Engineer: The target is a bacterial ArsR family transcriptional regulator.

Target sequence: MESATATRMFEALSSPVRLAVFRRLVREGPEGMVASAIAEALDLPPTNLSFHLKNLSQAGLVSATQEGRFQRYRAHVEVMVELISYLAEDCCAGAFEQCIELPLPTAPGRRRSTTRPARPVTRPTR

Starting minibinder: GEEAERRREFLRRVLRFLERLIKRLMAGKKKSEETYRNLAEVAVEVLMFLLSTEEGRALLRRYARRARQ

Predicted complex (target, then binder):
């Protein structure tokens, strides 16, 4: 990822409205939200939201799929991980590994995850 | 618990670090300090979200390996 691409992504997120939209889509998870539901949840005029969703999509931060007459939007969390990795490329590689290790029950070492699979169907809830 | 506190401390370090990097990247754009902090907070929030699921942790491990290449 080049610095100009990273800068454009952060510029798109610099709007309080666009940041709120992106944050909400991240919390919604892989299912995302149809545009009308986003407008309702954030109390935004639909035309104002449509403009912001277009900006986020052009920056590569969200994607849309057509579901009949509706557009469903999802956050591109992999792009955000790539953006964070770009920022941290030389000095945070170890911090990423440490962050990953800390949230795993860090010592499954004595007990591997060989029991019931914990493969949630991508429900990213807080 | 002790693990939760250790995670919070780590995420605070990550937050401050990301804020500095974003400021450096966007120095020519002259954003407010609050903007840089808000951007860093969203990045940390995405990390926290991914860390809460095995699928998200697997994604982070994949990117950690790629970043070293």
């Amino acid at each position: 990822m080049e610095s100009a691409t990273a800068t454009r992504m952060f510029e798109a997120l610099s709007s309080p409205v666009r940041l709120a939209v992106f944050r909400r889509l991240v919390r919604e998870g892989p299912e995302g939200m149809v545009a009308s539901a986003i407008a309702e949840a954030l109390d935004l005029p639909p035309t104002n939201l449509s403009f912001h969703l277009k900006n986020l999509s052009q920056a590569g931060l969200v994607s849309a799929t057509q579901e009949g007459r509706f557009q469903r939007y999802r956050a591109h969390v992999e792009v955000m991980v790539e953006l964070i990795s770009y920022l941290a490329e030389d000095c945070c590689a170890g911090a990423f590994e440490q962050c990953i290790e800390l949230p795993l029950p860090t010592a499954p070492g004595r007990r591997r995850s060989t029991t019931r699979p914990a493969r949630p169907v991508t429900r990213p809830t807080r | 618990g002790e693990e939760a506190e250790r995670r919070r401390e780590f995420l605070r370090r990550v937050l401050r670090f990301l804020e500095r990097l974003i400021k450096r990247l966007m120095a020519g754009k002259k954003k407010s300090e609050e903007t840089y902090r808000n951007l860093a907070e969203v990045a940390v929030e995405v990390l926290m979200f991914l860390l809460s699921t095995e699928e998200g942790r697997a994604l982070l491990r994949r990117y950690a390996r790629r970043a070293r290449q």

Analyst: All structures and binding effects here are inferred by computation, not observed.

Engineer: What does Tyr63Asp do in the binder's third helix?

Analyst: The tyrosine rests against the target's Val81 and Glu82. Predicted affinity hardly changes, so the starting design remains the running best. Asp63 makes no lasting contact, while the binder's Leu50 picks up Val81, which may offset the loss.

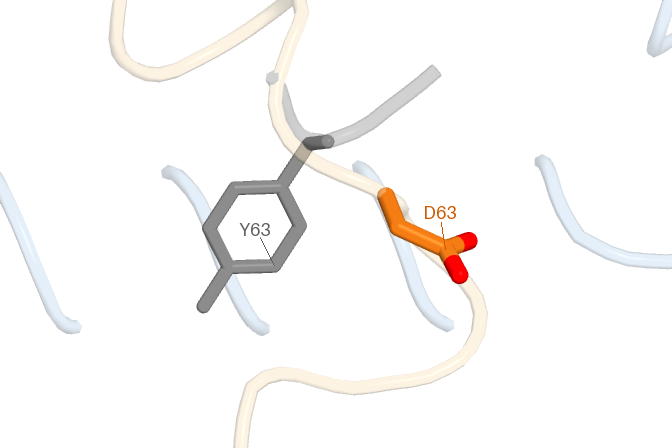
Tyr63Asp, with no target residue near enough to draw; close-ups show old side chains in gray, new ones in orange and target residues in blue. These views use one predicted model apiece and draw its polar contacts as dashes; the description keeps to bonds found in a majority of the models.

Engineer: What about Leu21Gln in the first helix with Ala64Leu in the third?

Analyst: Leu21 lies against the target's Leu87, and Ala64 only grazes its Phe96, Glu97 and Ile100. Predicted affinity increases, making this variant the running best. Gln21 keeps the Leu87 contact, and Leu64 settles against the target's Ser85 and Phe96. The leucine plausibly fills space that alanine leaves open, but neither mutation is tried alone.

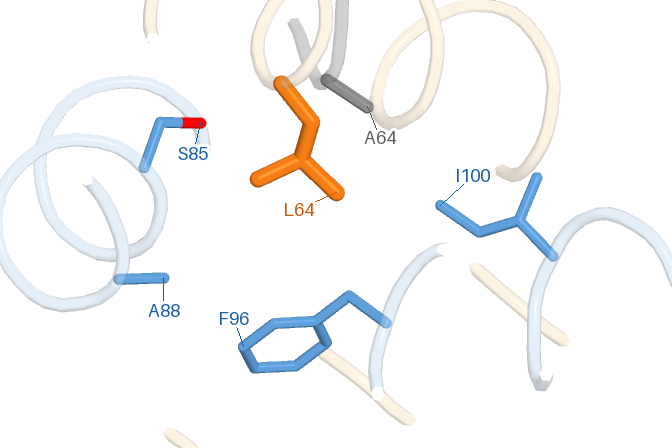
Ala64Leu beside the target's Ser85, Ala88, Phe96 and Ile100.

Engineer: And Leu25Ile with Leu60Asn?

Analyst: Leu25, in the first helix, sits among the target's Ser3, Ala6, Thr7 and Phe10, while Leu60, in the third, touches its Ile100. The pair is computed to be unfavorable and is dropped. The binder shifts: Ile25 leaves Ser3 and reaches the target's Tyr86 and Leu87, and Asn60 has no stable partner. Either the altered branching at 25 or the lost hydrophobic contact at 60 could be responsible.

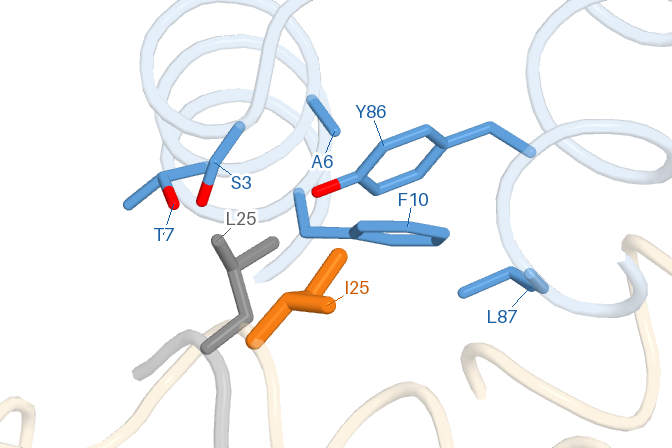
Leu25Ile with the target's Ser3, Ala6, Thr7, Phe10, Tyr86 and Leu87.

Engineer: How does Lys31Phe fare, in the loop after the binder's first helix?

Analyst: Lys31 forms a salt bridge with the target's Glu11 and touches its Ser14. The swap is computed to be neutral, and lysine stays. The ring lies against the same two residues, so packing appears to make up for the lost charge pair.

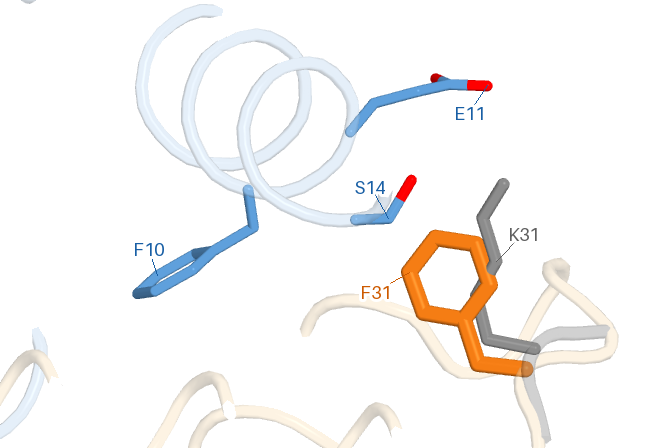
Lys31Phe near the target's Phe10, Glu11 and Ser14.

Engineer: What happens with Leu47Gln in the second helix?

Analyst: Leu47 leans on the target's Phe96. Predicted affinity decreases sharply, and the variant is discarded. Gln47 only brushes the target's Ile84 and Cys99, the binder moves, and its Glu45 loses a salt bridge to the target's Arg27. A polar amide probably suits these hydrophobic surroundings poorly.

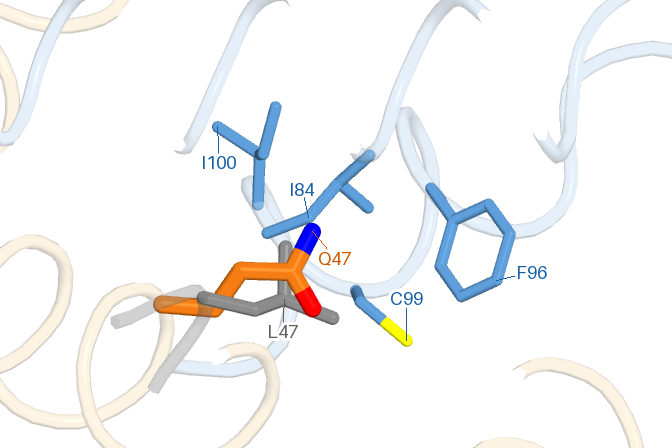
Leu47Gln amid the target's Ile84, Phe96, Cys99 and Ile100.

Engineer: Take Glu3Arg and Leu18Ile, both in the first helix.

Analyst: Glu3 just reaches the target's Pro105, and Leu18 rests on its Leu87. Predicted affinity stays about level, so neither is adopted. Arg3 finds no regular partner and Ile18 meets Leu87 only lightly, suggesting that neither original contact is critical.

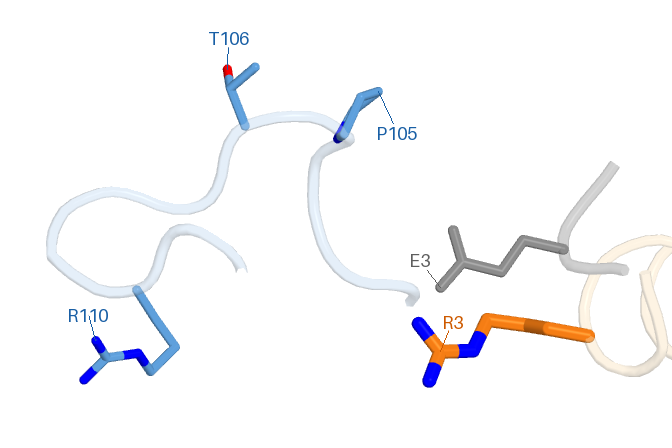
Glu3Arg with the target's Pro105, Thr106 and Arg110.

Engineer: What does Leu50Met do in the second helix?

Analyst: Leu50 contacts the target's Val81. The mutation is computed to make little difference, and leucine remains. Met50 spans the target's Val77 and Val81, but the binder's first helix loses contacts with the target's Ala95 and Phe96. Either hydrophobic side chain seems to serve.

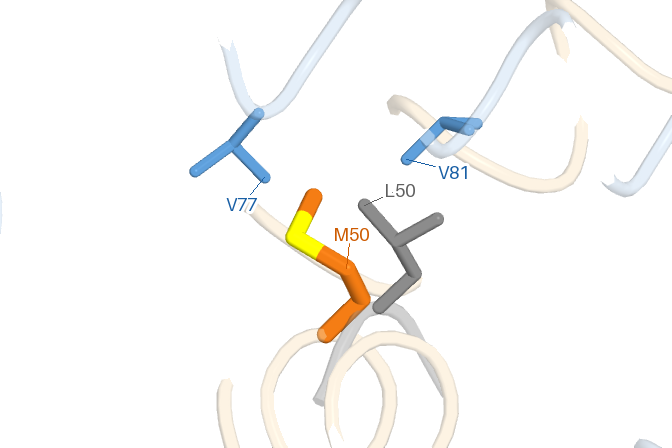
Leu50Met beside the target's Val77 and Val81.

Engineer: And Val42Leu, in the same helix?

Analyst: Val42 sits against the target's Leu19, Phe22 and Arg23. This mutation is computed to be favorable and joins the running best. Leu42 retains those partners and adds the target's Leu13. The longer side chain likely fills this largely hydrophobic patch better, and leucine also suits a helix more than valine does.

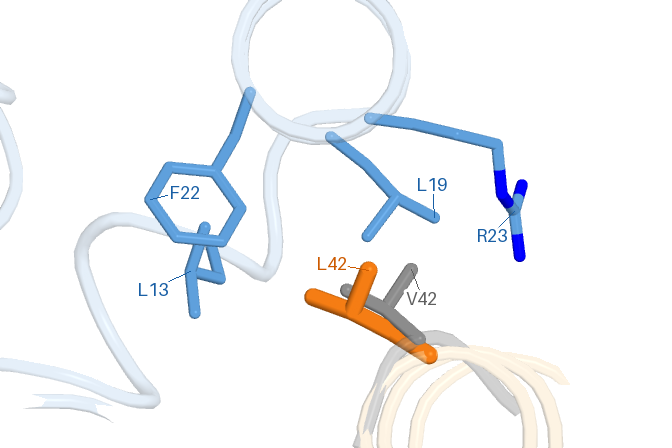
Val42Leu among the target's Leu13, Leu19, Phe22 and Arg23.

Engineer: What about Leu39Lys, one turn earlier?

Analyst: Leu39 nestles against the target's Phe10 and Leu13. A large decrease in predicted affinity follows, so leucine stays. Lys39 keeps Phe10 but trades Leu13 for the target's Ser14, and the binder's Ala43 loses the target's Ile84. The likely cost is placing a charge on a hydrophobic surface with no acidic partner.

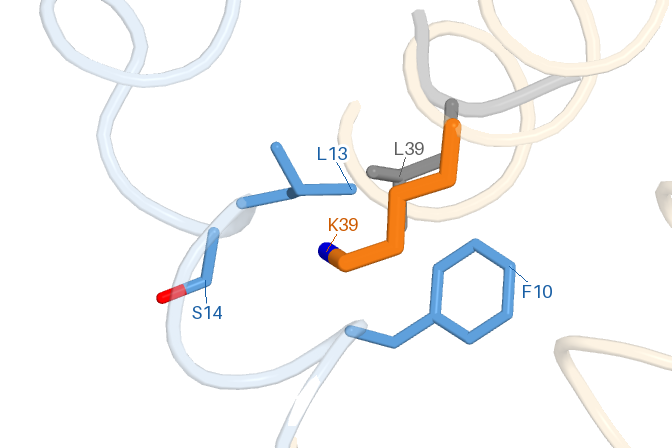
Leu39Lys with the target's Phe10, Leu13 and Ser14.

Engineer: How does Leu25Tyr turn out?

Analyst: Leu25 still touches the target's Ser3, Ala6, Thr7 and Phe10. Tyrosine is computed to be strongly unfavorable and is not kept. It abandons those residues, lying against the target's Tyr86 and Leu87 and hydrogen bonding to Tyr86. Isoleucine drifts the same way in the earlier pair, so leucine's shape probably fits the original site best, and a new hydrogen bond seems poor compensation.

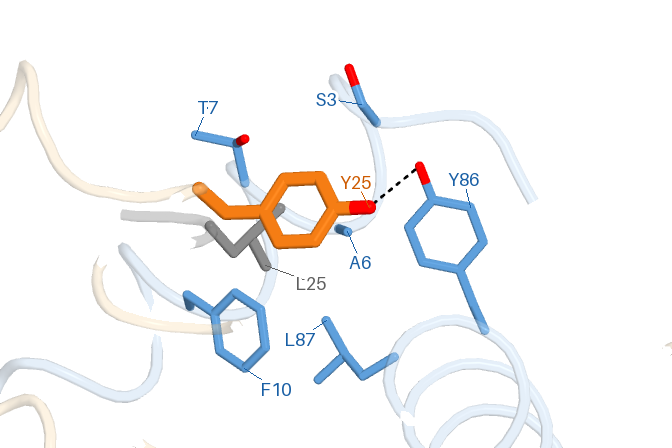
Leu25Tyr with the target's Ser3, Ala6, Thr7, Phe10, Tyr86 and Leu87.

Engineer: What does Phe49Arg do in the second helix?

Analyst: Phe49 makes only glancing contact with the target's Val26. Predicted affinity increases, and the running best takes on the arginine. Arg49 lies along the target's Val26 and Arg27 and hydrogen bonds to the Arg27 backbone. Its long, flexible chain apparently supplies both packing and a polar anchor, despite the nearby positive charge.

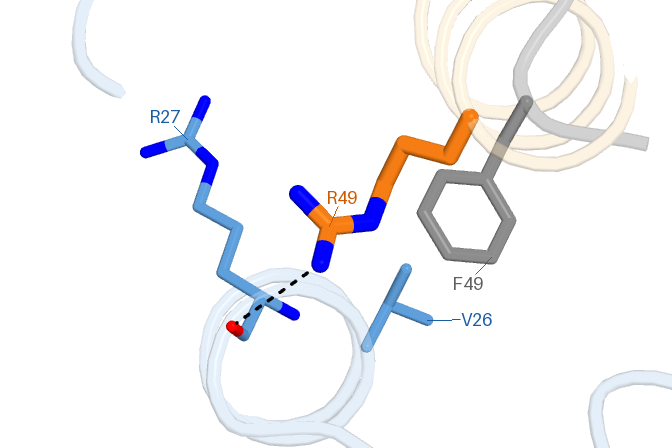
Phe49Arg beside the target's Val26 and Arg27.

Engineer: And Gly1Ser, at the binder's N-terminus?

Analyst: Gly1 has no persistent contact with the target. Predicted affinity is essentially unchanged, and glycine remains. Ser1 makes none either, as expected of a free chain end.

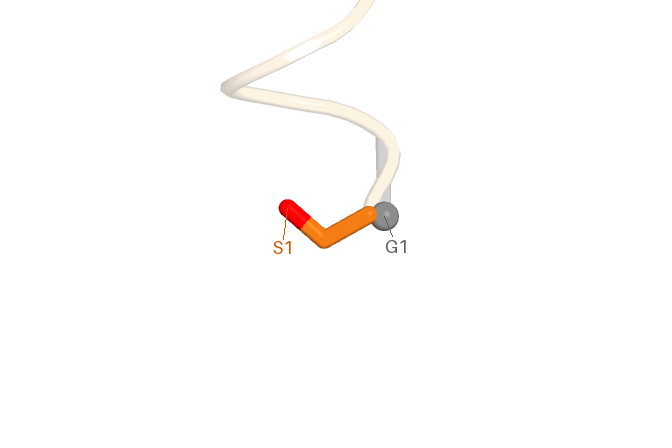
Gly1Ser, with no target residue close enough to show.

Engineer: What about Lys31Trp in the loop with Ala43Leu in the second helix?

Analyst: Lys31 pairs with the target's Glu11 and touches its Ser14, while Ala43 meets its Ile84. Together the mutations are computed to be favorable, and both enter the running best. Trp31 and Leu43 keep those neighbors and each add the target's Phe10, while the binder's Lys29 takes over the Glu11 salt bridge. Fuller burial of Phe10 is a plausible reason. The neutral Lys31Phe does not reach Phe10, which fits, but the credit cannot be divided between these two.

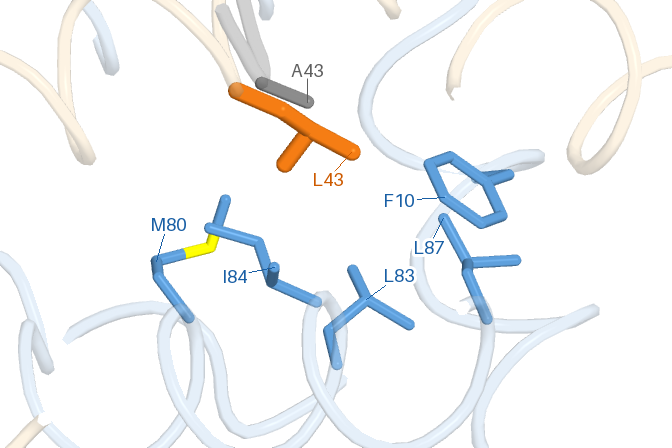
Ala43Leu among the target's Phe10, Met80, Leu83, Ile84 and Leu87.

Engineer: How do Phe17Ile and Tyr63Lys fare together?

Analyst: Phe17, in the first helix, contacts the target's Ala88, Cys91 and Phe96. Tyr63 now hydrogen bonds to the target's Glu78 and lies on its Val81 and Glu82. The net effect is computed to be neutral, so the running best stands. Ile17 makes only faint contacts, while Lys63 keeps Val81 and forms a salt bridge with Glu82. A loss and a gain may cancel, though the earlier aspartate suggests that position 63 is simply tolerant.

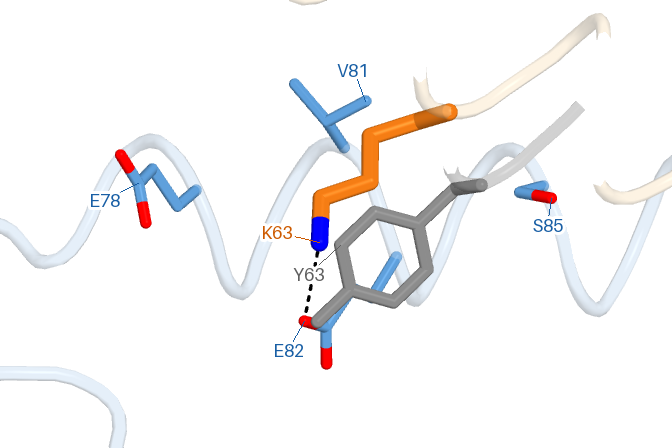
Tyr63Lys with the target's Glu78, Val81, Glu82 and Ser85.

Engineer: And Arg62Lys with Ala67Gln, both in the third helix?

Analyst: Arg62 forms a salt bridge with the target's Glu78, and Ala67 skims its Ser85 and Glu89. Predicted affinity barely moves, and neither is carried forward. Lys62 loses the bridge, whereas Gln67 hydrogen bonds to the side chain and backbone of Ser85 and touches Glu89. These polar contacts may offset each other, or each may be worth little in competition with water.

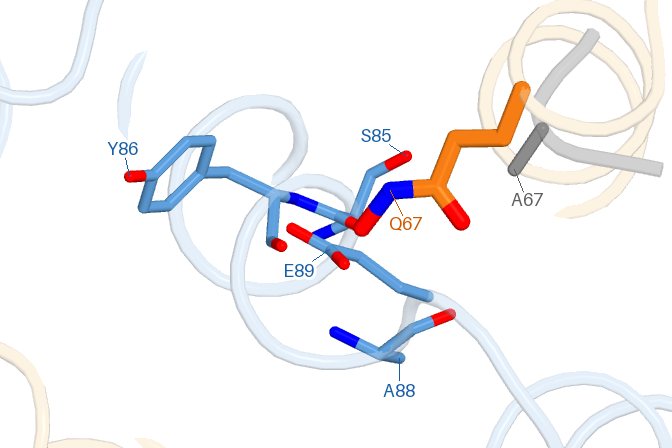
Ala67Gln near the target's Ser85, Tyr86, Ala88 and Glu89.

Engineer: What does Arg7Ile do, early in the first helix?

Analyst: Arg7 lightly touches the target's Thr106. No clear change in affinity is predicted, so arginine stays. Ile7 engages nothing consistently, and a hydrophobic side chain presumably gains little without a surface to cover.

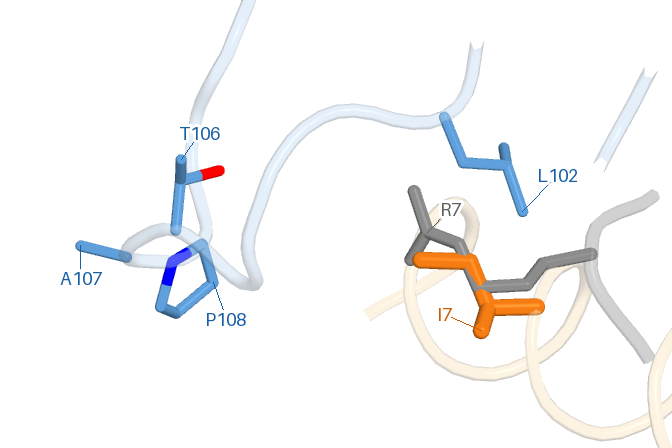
Arg7Ile with the target's Leu102, Thr106, Ala107 and Pro108.

Engineer: What about Arg24Lys, later in that helix?

Analyst: Arg24 is in marginal contact with the target's Asp90. The exchange is computed to be neutral and is set aside. Lys24 keeps the charge but loses the contact, which probably contributes little.

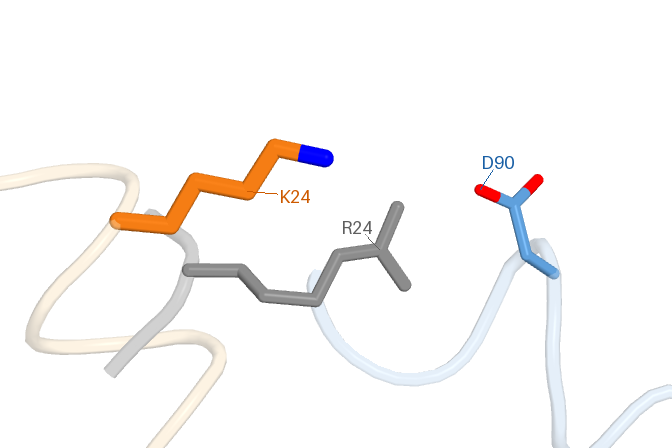
Arg24Lys near the target's Asp90.

Engineer: And Arg24Lys combined with Glu41Asp in the second helix?

Analyst: Arg24 grazes the target's Asp90, and Glu41 its Arg23. Predicted affinity holds steady, leaving the running best as it is. Lys24 again has no partner, and Asp41 remains just within reach of Arg23. Both positions seem peripheral enough to accept swaps that preserve charge.

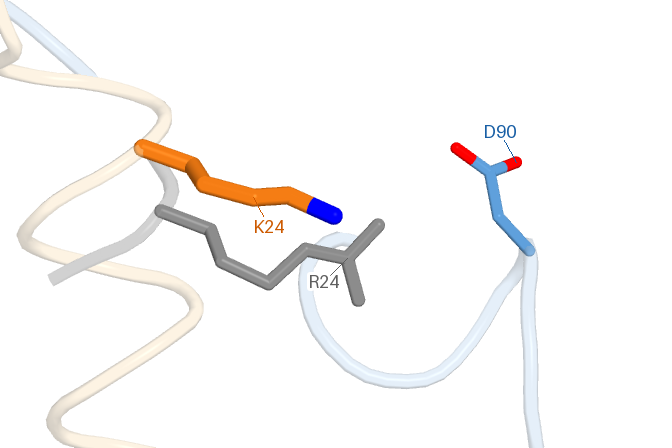
Arg24Lys in the paired variant, with the target's Asp90.

Engineer: How does Arg65Gly fare in the third helix?

Analyst: Arg65 has no lasting partner on the target. Predicted affinity is about the same, and arginine is retained. Gly65 makes no contact either. Glycine generally weakens helices, but no cost is apparent this near the chain's end.

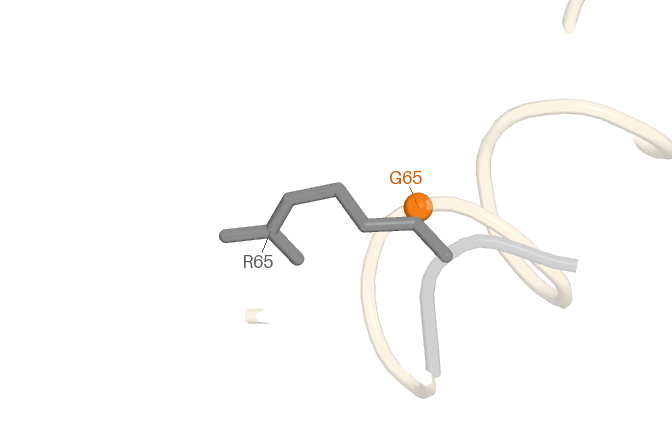
Arg65Gly, with no target residue within drawing range.

Engineer: Which design is best overall?

Analyst: The one carrying Leu21Gln, Lys31Trp, Val42Leu, Ala43Leu, Phe49Arg and Ala64Leu. Its predicted affinity is far higher than the starting design's, and its interface is modelled with confidence.

Final sequence: GEEAERRREFLRRVLRFLERQIKRLMAGKKWSEETYRNLAELLVEVLMRLLSTEEGRALLRRYLRRARQ

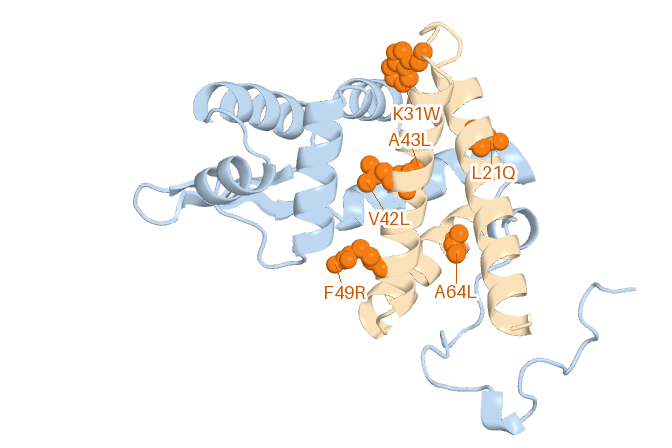
The whole final complex, with the target in pale blue, the binder in pale orange and side chains that differ from the start as orange spheres.

Engineer: What does this target want from a binder?

Analyst: The predictions favor close hydrophobic packing around the target's Phe10, Leu13, Leu19 and Phe22. On the binder, that means leucine at 25, 39 and 42, with Trp31 and Leu43 supported as a pair. They also favor keeping Leu47 and, along with Gln21, placing Leu64 against the target's Phe96. Binder position 50 accepts leucine or methionine.

At the rim, they favor Arg49, which reaches the backbone of the target's Arg27. The binder's Lys29 and Glu45 form salt bridges with the target's Glu11 and its Arg23 and Arg27, though neither is tested by mutation. Changes at binder positions 1, 7, 24, 63 and 65 have little computed effect.

The predictions argue against a charge like lysine at binder position 39, a polar group like glutamine at 47, and a bulky ring like tyrosine at 25. They favor filling space beside existing hydrophobic contacts while leaving the well-fitted leucines in place.